The surface this antibody Fv covers is a patch of beta strands on a DUF4377 domain-containing protein from Deinococcus, where aliphatic side chains mix with charged ones. The structures and binding effects described here come from computation, and none has been measured in a laboratory.

Target: MRLLLVAAALLFSGCAQFGAPEQLTLRTSSTLSECRGWAPKPRQCYGVYRMPENTLYSTFFKEELQGFTFEEGYEYTLLVRVDRISNPPADAPDRTYTLVRVLDKYRVREVKR

Starting design: VH: QVQLQESGPGLVAPSQSLSITCTVSGFSLTSYNVNWVRQPPGKGLEWLGMILRGGYSEYNSALKSRLSISKDNSKSQVFLKMNSLHTDDTARYYCARETNLTPFYWGQGTTVTVSS VL: DIVLTQSPASLSASVGETVTITCRASGNIYDLLAWYQQKQGKSPQLLVYYASKLADGVPSRFSGSGSGTQYSLKINSLQPDDFGSYYCQHSVNPQTFGGGTKLEIK

HC and LC mark the binder's heavy and light chains, each numbered sequentially rather than by an antibody scheme. At the outset, HC CDR-H2 lies against target Asp104 and Lys105, CDR-H3 against target Leu79, Arg101 and Leu103, and the LC loops against target Arg81 and the stretch from Val100 to Val102. Each mutant is compared with the working design, the best one so far.

## Mutant 1: HC 52 and 100

What does HC Leu52Ile/Asn100Phe do? Leu52 rests against target Asp104, while Asn100 contacts target Leu103 and hydrogen-bonds to its backbone.

Result: Predicted affinity falls sharply, and no reliable binding arrangement emerges. Phenylalanine cannot make asparagine's side-chain hydrogen bond, and isoleucine branches closer to the backbone than leucine. Either could be responsible, and both are dropped.

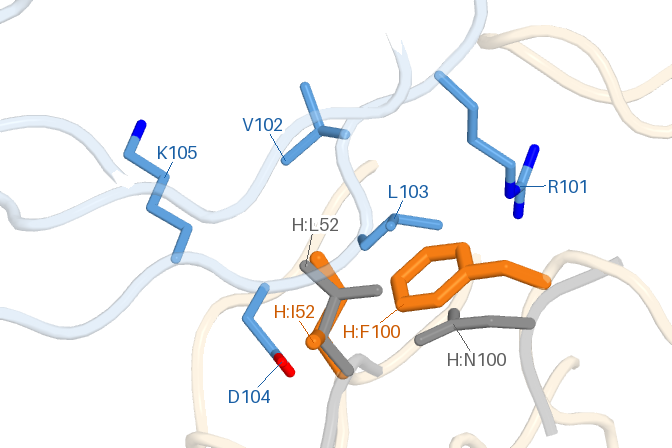
HC Leu52Ile/Asn100Phe beside target Arg101 to Lys105, with old side chains in gray, new ones in orange and target residues in blue. Only one of the repeated predictions is pictured each time, with dashes for its possible hydrogen bonds; the text follows the consensus of the predictions, so the two can differ.

## Mutant 2: LC 91 and 92

How does LC Ser91Trp/Val92Trp fare? In CDR-L3, the backbone of Ser91 hydrogen-bonds to target Arg101, and Val92 leans on target Val100.

Result: The modelled interface deteriorates severely, leaving no trustworthy placement of the binder. Two adjacent indole rings may be more than this loop can fit against the strand. The pair is discarded.

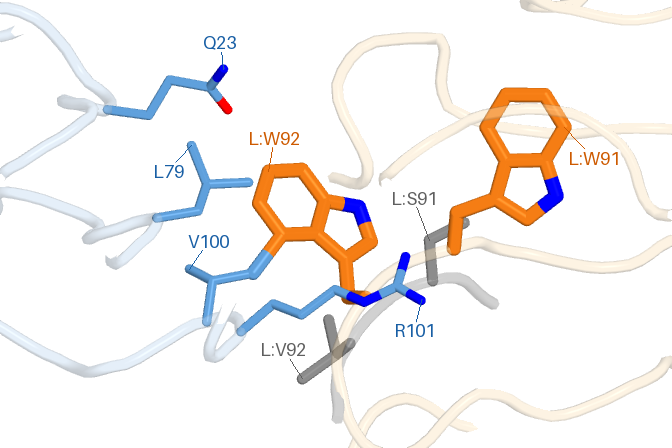
LC Ser91Trp/Val92Trp near target Leu79, Val100 and Arg101.

## Mutant 3: LC 30

What happens with LC Tyr30Phe? This CDR-L1 tyrosine lies against target Arg81 and Val100.

Result: Predicted binding is reduced, and the complex can no longer be modelled with confidence. Only a hydroxyl is removed, which suggests that it matters, although the starting contacts show no hydrogen bond to explain why. Tyr30 stays.

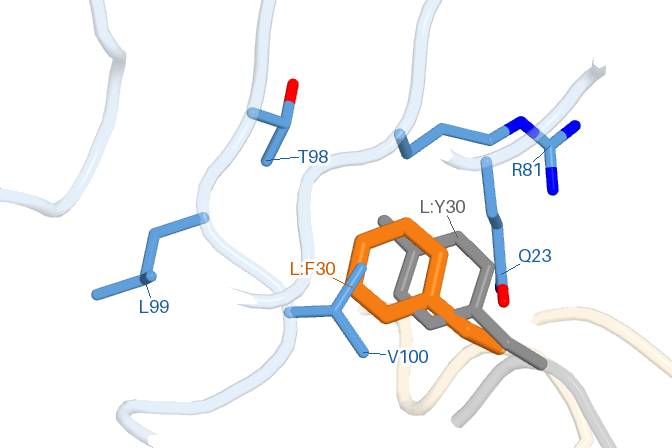
LC Tyr30Phe near target Arg81, Thr98 and Val100.

## Mutant 4: HC 53 and 56, LC 30

What comes of HC Arg53Tyr/Tyr56Trp with LC Tyr30Glu? Arg53 touches target Asp104 and forms a salt bridge with it, Tyr56 lies along target Lys105, and Tyr30 covers target Arg81 and Val100.

Result: This mutant is predicted to bind far more weakly, has no dependable docked structure and is set aside. Glutamate might pair with Arg81 but would cover Val100 poorly. With both chains altered, no one swap can be blamed.

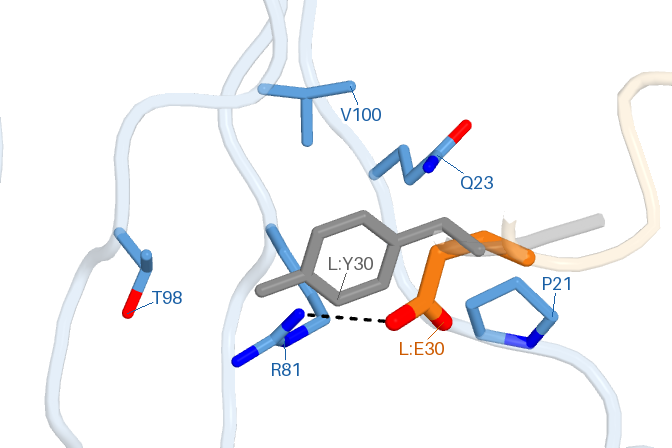
The LC Tyr30Glu swap near target Gln23, Arg81 and Val100.

## Mutant 5: HC 53

What is the effect of HC Arg53Gln alone? It replaces the salt-bridge partner of target Asp104 with an uncharged amide.

Result: The swap is predicted to be neutral and is not adopted. Gln53 only grazes Asp104, but the backbone of HC Gly54 gains a hydrogen bond to that residue. The salt bridge appears dispensable, perhaps because the new bond compensates.

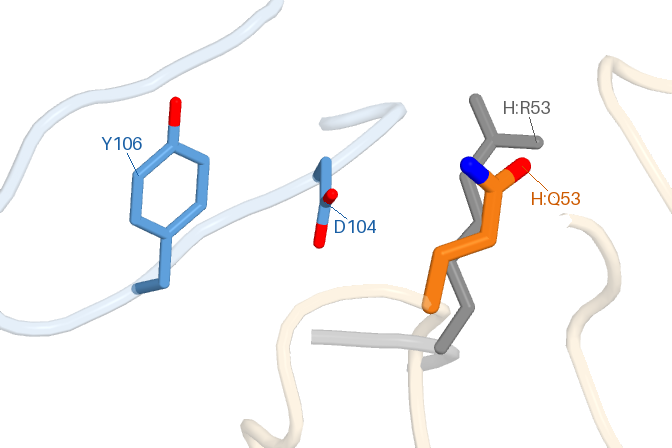
HC Arg53Gln beside target Asp104 and Tyr106.

## Mutant 6: LC 91 and 92

How does the interface respond to LC Ser91Ile/Val92Leu? Ser91 holds target Arg101 through its backbone, and Val92 contacts target Val100.

Result: Predicted affinity falls, so the working design stands. Both contacts survive, but the binder sits differently: LC Asn93 loses its hydrogen bond to the backbone of target Val102, and HC Arg53 no longer nestles against target Asp104. The added bulk probably nudges the binder out of place.

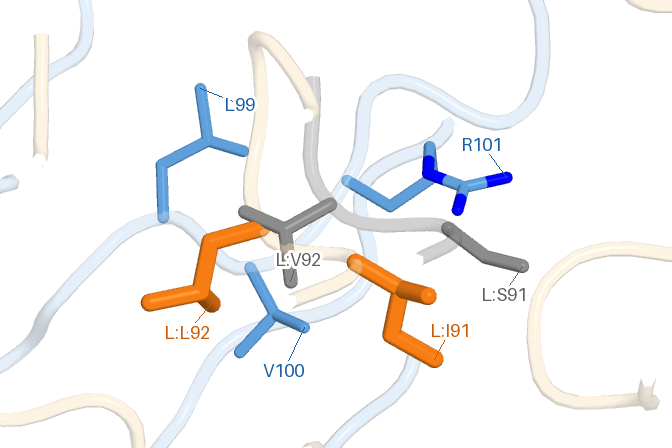
LC Ser91Ile/Val92Leu beside target Leu99, Val100 and Arg101.

## Mutant 7: LC 30, 92 and 93

What does LC Tyr30Ser/Val92Lys/Asn93Tyr do? Tyr30 and Val92 both touch target Val100, with Tyr30 also reaching target Arg81. Asn93 lies against target Arg101 and hydrogen-bonds to the backbone of target Val102.

Result: Predicted binding is greatly reduced, with no credible arrangement of the complex, and the swaps are dropped. Plausible causes include losing the ring at position 30, losing the amide at 93 and bringing a positive charge near Arg101.

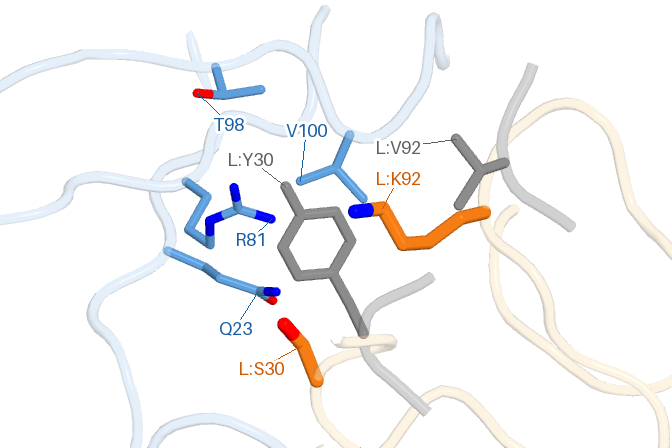
LC Tyr30Ser/Val92Lys near target Arg81, Thr98 and Val100.

## Mutant 8: HC 52 and 56

What follows from HC Leu52Phe/Tyr56Ser? Leu52 contacts target Asp104, and Tyr56 contacts target Lys105.

Result: Predicted binding is essentially unchanged, and the pair is not taken up here. Phe52 spreads over target Val102, Leu103, Asp104 and Lys105, while Ser56 keeps touching Lys105 and hydrogen-bonds to its backbone. HC Arg53 loses its close fit against Asp104, which may offset these gains.

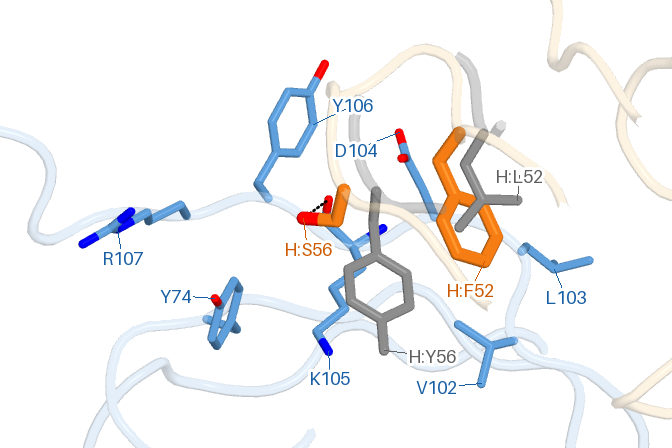
HC Leu52Phe/Tyr56Ser along target Val102 to Tyr106.

## Mutant 9: HC 33

How does HC Asn33Thr fare? This CDR-H1 asparagine makes only glancing contact with target Arg101.

Result: The modelled interface improves, and this mutant becomes the working design. Thr33 is just as marginal a contact, so the effect is probably indirect. HC Met50 now settles against Arg101, and the HC Gly54 backbone hydrogen-bonds to target Asp104. In exchange, HC Asn100 loses its packing with target Leu103, and LC Asn93 its bond to target Val102.

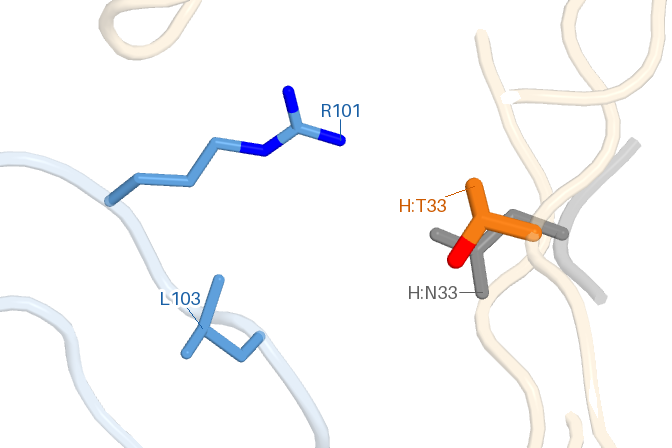
HC Asn33Thr near target Arg101 and Leu103.

## Mutant 10: HC 53

What happens with HC Arg53Glu? In the working design, Arg53 still forms its salt bridge with target Asp104.

Result: The swap is predicted to be strongly deleterious, and the binder finds no convincing position. Since glutamine was tolerated here earlier, repulsion between two carboxylates is a likelier cause than the missing salt bridge. It is not kept.

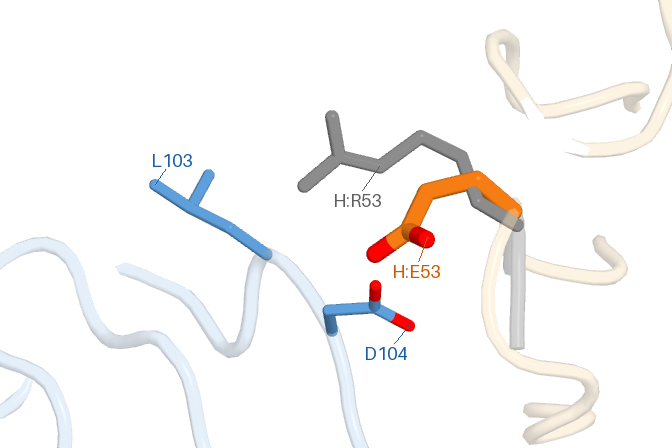
HC Arg53Glu, laid onto the earlier design's pose, beside target Leu103 and Asp104.

## Mutant 11: HC 52, 54 and 56

What comes of HC Leu52Phe/Gly54Ser/Tyr56Ser? Leu52 touches target Asp104, the Gly54 backbone hydrogen-bonds to it, and Tyr56 rests on target Lys105.

Result: The mutant is predicted to bind more weakly and is left behind. Phe52 and Ser56 repeat their contacts from mutant 8. Ser54 hydrogen-bonds to Asp104 and the Lys105 backbone and touches target Tyr106, but the binder moves on the target. Extra contacts need not mean a better fit. The loop may depend on glycine's flexibility, though Gly54Ser is not tested alone.

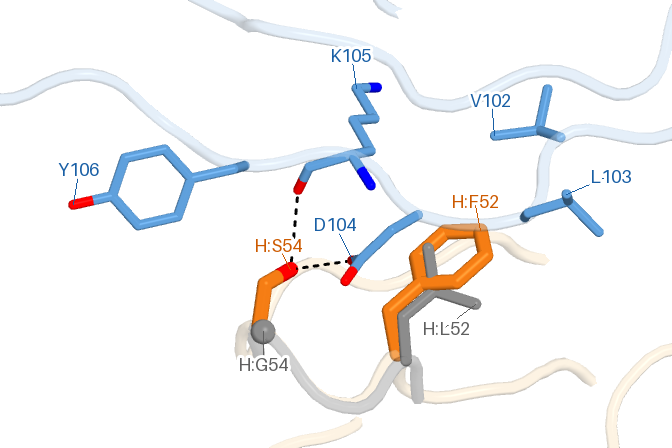
HC Leu52Phe/Gly54Ser along target Val102 to Tyr106, with the old binder laid onto the new pose.

## Mutant 12: HC 56

What is the effect of HC Tyr56Asp? It puts an acid in place of the ring lying against target Lys105.

Result: Predicted affinity falls, and Tyr56 remains for now. Asp56 touches Lys105 without forming a salt bridge, and HC Gly54 loses its bond to target Asp104. A negative charge may be unwelcome so near that aspartate, despite the neighbouring lysine.

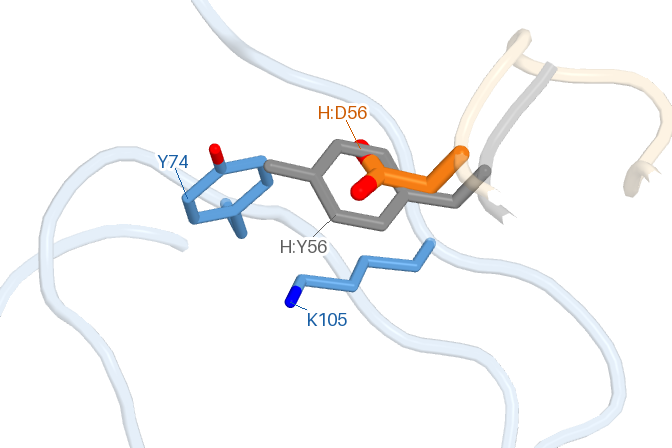
HC Tyr56Asp beside target Tyr74 and Lys105.

## Mutant 13: HC 52 and 53, LC 92

How does HC Leu52Phe/Arg53Pro with LC Val92Thr fare? Leu52 and Arg53 both engage target Asp104, the latter by a salt bridge, and Val92 sits against target Val100.

Result: Predicted binding is improved, and all three swaps enter the working design. Phe52 covers target Val102 through Lys105, and Pro53 tucks against Asp104, possibly stiffening the loop. Thr92 only brushes target Val100 and Arg101, but LC Leu32 now meets Val100 and LC Asn93 regains its bond to the Val102 backbone. The credit belongs to the combination.

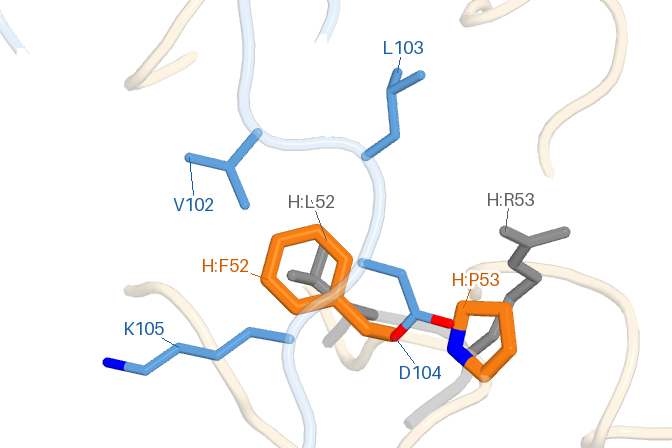
HC Leu52Phe/Arg53Pro against target Val102, Leu103, Asp104 and Lys105.

## Mutant 14: HC 56 and 104

What does HC Tyr56Ser/Phe104Asp do? Tyr56 now touches target Tyr74 and Lys105, while Phe104, in CDR-H3, has no consistent contact with the target.

Result: This mutant is predicted to bind more tightly, and both swaps are carried forward. Ser56 gives up Tyr74 but stays against Lys105 and hydrogen-bonds to its backbone. HC Asp104 has no lasting target contact either. The serine offers the visible explanation, but it brought no overall gain in mutants 8 and 11, so context or an indirect effect of the aspartate may matter.

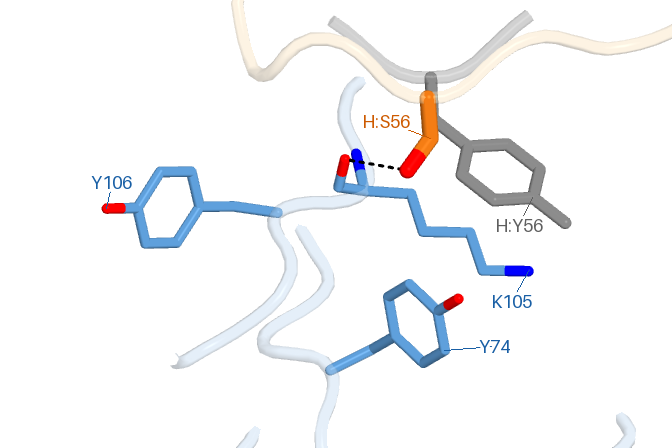
The HC Tyr56Ser swap beside target Tyr74, Lys105 and Tyr106.

## Mutant 15: LC 91

What happens with LC Ser91Ala? Ser91 hydrogen-bonds to target Arg101 through its backbone.

Result: Predicted affinity holds about level, and serine is retained. Ala91 makes the same backbone bond, so the hydroxyl appears unnecessary.

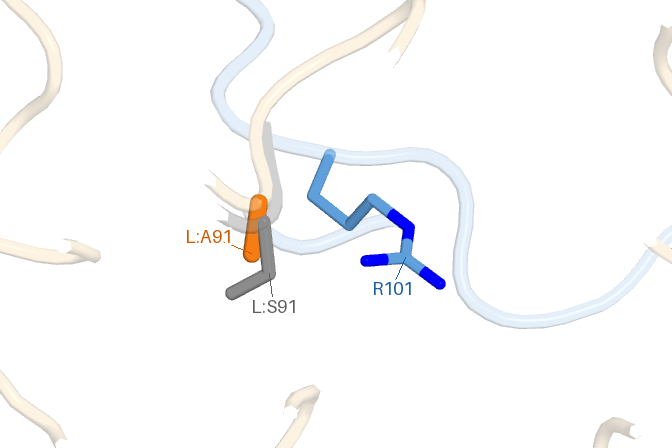
LC Ser91Ala beside target Arg101.

## Mutant 16: HC 55, LC 32 and 92

What follows from HC Gly55Glu with LC Leu32Tyr/Thr92Ile? All three make only light contact at this stage: Gly55 with target Lys105, Leu32 with target Leu79 and Val100, and Thr92 with target Val100 and Arg101.

Result: The modelled interface deteriorates, and the swaps are not kept. Tyr32 hydrogen-bonds to target Gln23 and presses on Leu79 and Val100, Ile92 also meets Val100, and Glu55 finds no stable partner. Meanwhile LC Tyr30 loses Val100, and HC Leu101 trades target Leu103 for Arg101. The larger side chains may be displacing established contacts.

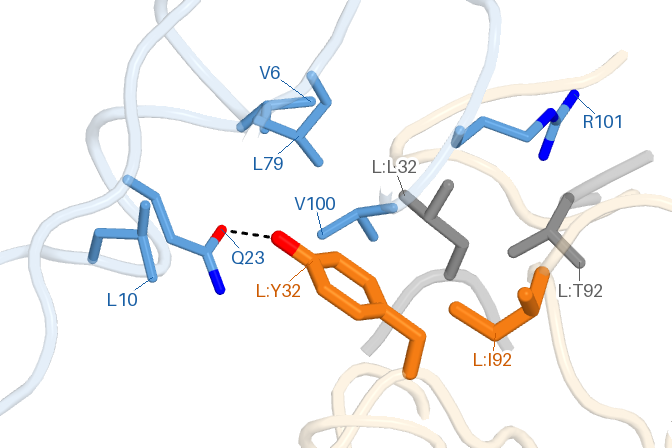
LC Leu32Tyr/Thr92Ile near target Gln23, Leu79, Val100 and Arg101.

## Mutant 17: LC 91 and 92

How does LC Ser91Tyr/Thr92Gln fare? The Ser91 backbone bonds to target Arg101, and Thr92 skims target Val100 and Arg101.

Result: The pair is predicted to be deleterious and is dropped. Tyr91 keeps the backbone bond, Gln92 hydrogen-bonds to the Val100 backbone, and the HC Leu101 backbone gains a bond to Arg101. These contacts do not explain the decline, though it fits the earlier results with larger residues here.

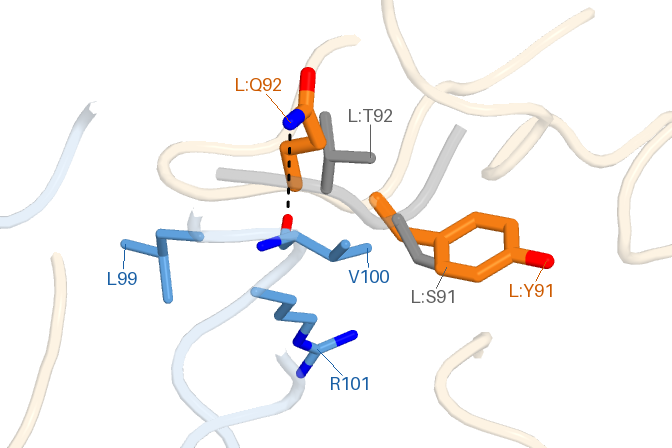
LC Ser91Tyr/Thr92Gln beside target Leu99, Val100 and Arg101.

## What the target wants

The best design overall is mutant 14, which carries HC Asn33Thr/Leu52Phe/Arg53Pro/Tyr56Ser/Phe104Asp and LC Val92Thr. It is predicted to bind far more tightly than the starting design, and its interface is modelled with confidence.

Final design: VH: QVQLQESGPGLVAPSQSLSITCTVSGFSLTSYTVNWVRQPPGKGLEWLGMIFPGGSSEYNSALKSRLSISKDNSKSQVFLKMNSLHTDDTARYYCARETNLTPDYWGQGTTVTVSS VL: DIVLTQSPASLSASVGETVTITCRASGNIYDLLAWYQQKQGKSPQLLVYYASKLADGVPSRFSGSGSGTQYSLKINSLQPDDFGSYYCQHSTNPQTFGGGTKLEIK

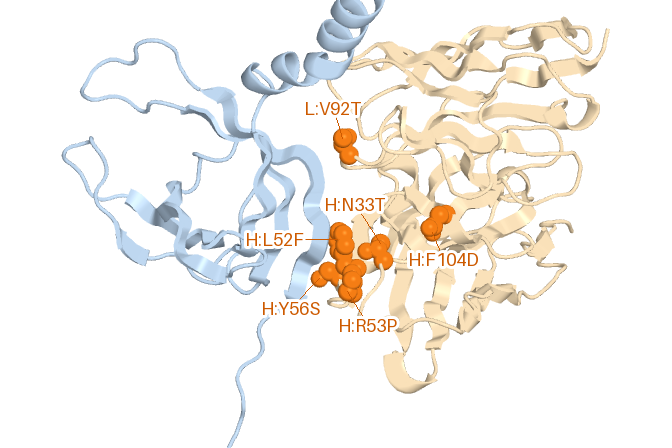
The whole final complex, with the target in pale blue, the binder in pale orange and side chains that differ from the start as orange spheres.

The predictions favor a binder that follows the target from Val100 to Lys105, pairing with its backbone as well as its side chains. Target Arg101 is the hub, with a salt bridge to HC Glu98, a hydrogen bond to the LC Ser91 backbone, and packing from HC Met50 and LC Asn93. Asn93 also bonds to the target Val102 backbone, and HC Leu101 covers target Leu103. Glu98, Met50 and Leu101 are never varied, so their importance is inferred from contacts alone.

In CDR-H2, the favored combination is an aromatic ring at HC 52 across target Val102 to Lys105, proline at 53 and glycine at 54 against target Asp104, and a small hydroxyl side chain at 56 for the Lys105 backbone. Threonine is preferred to asparagine at HC 33. On the LC, the predictions favor tyrosine at 30 over target Arg81 and Val100, serine or alanine at 91, and a compact residue such as threonine at 92.

They disfavor acids at HC 53 or 56, any tested replacement of LC Tyr30, and combinations that enlarge LC 91 and 92, even when these add hydrogen bonds.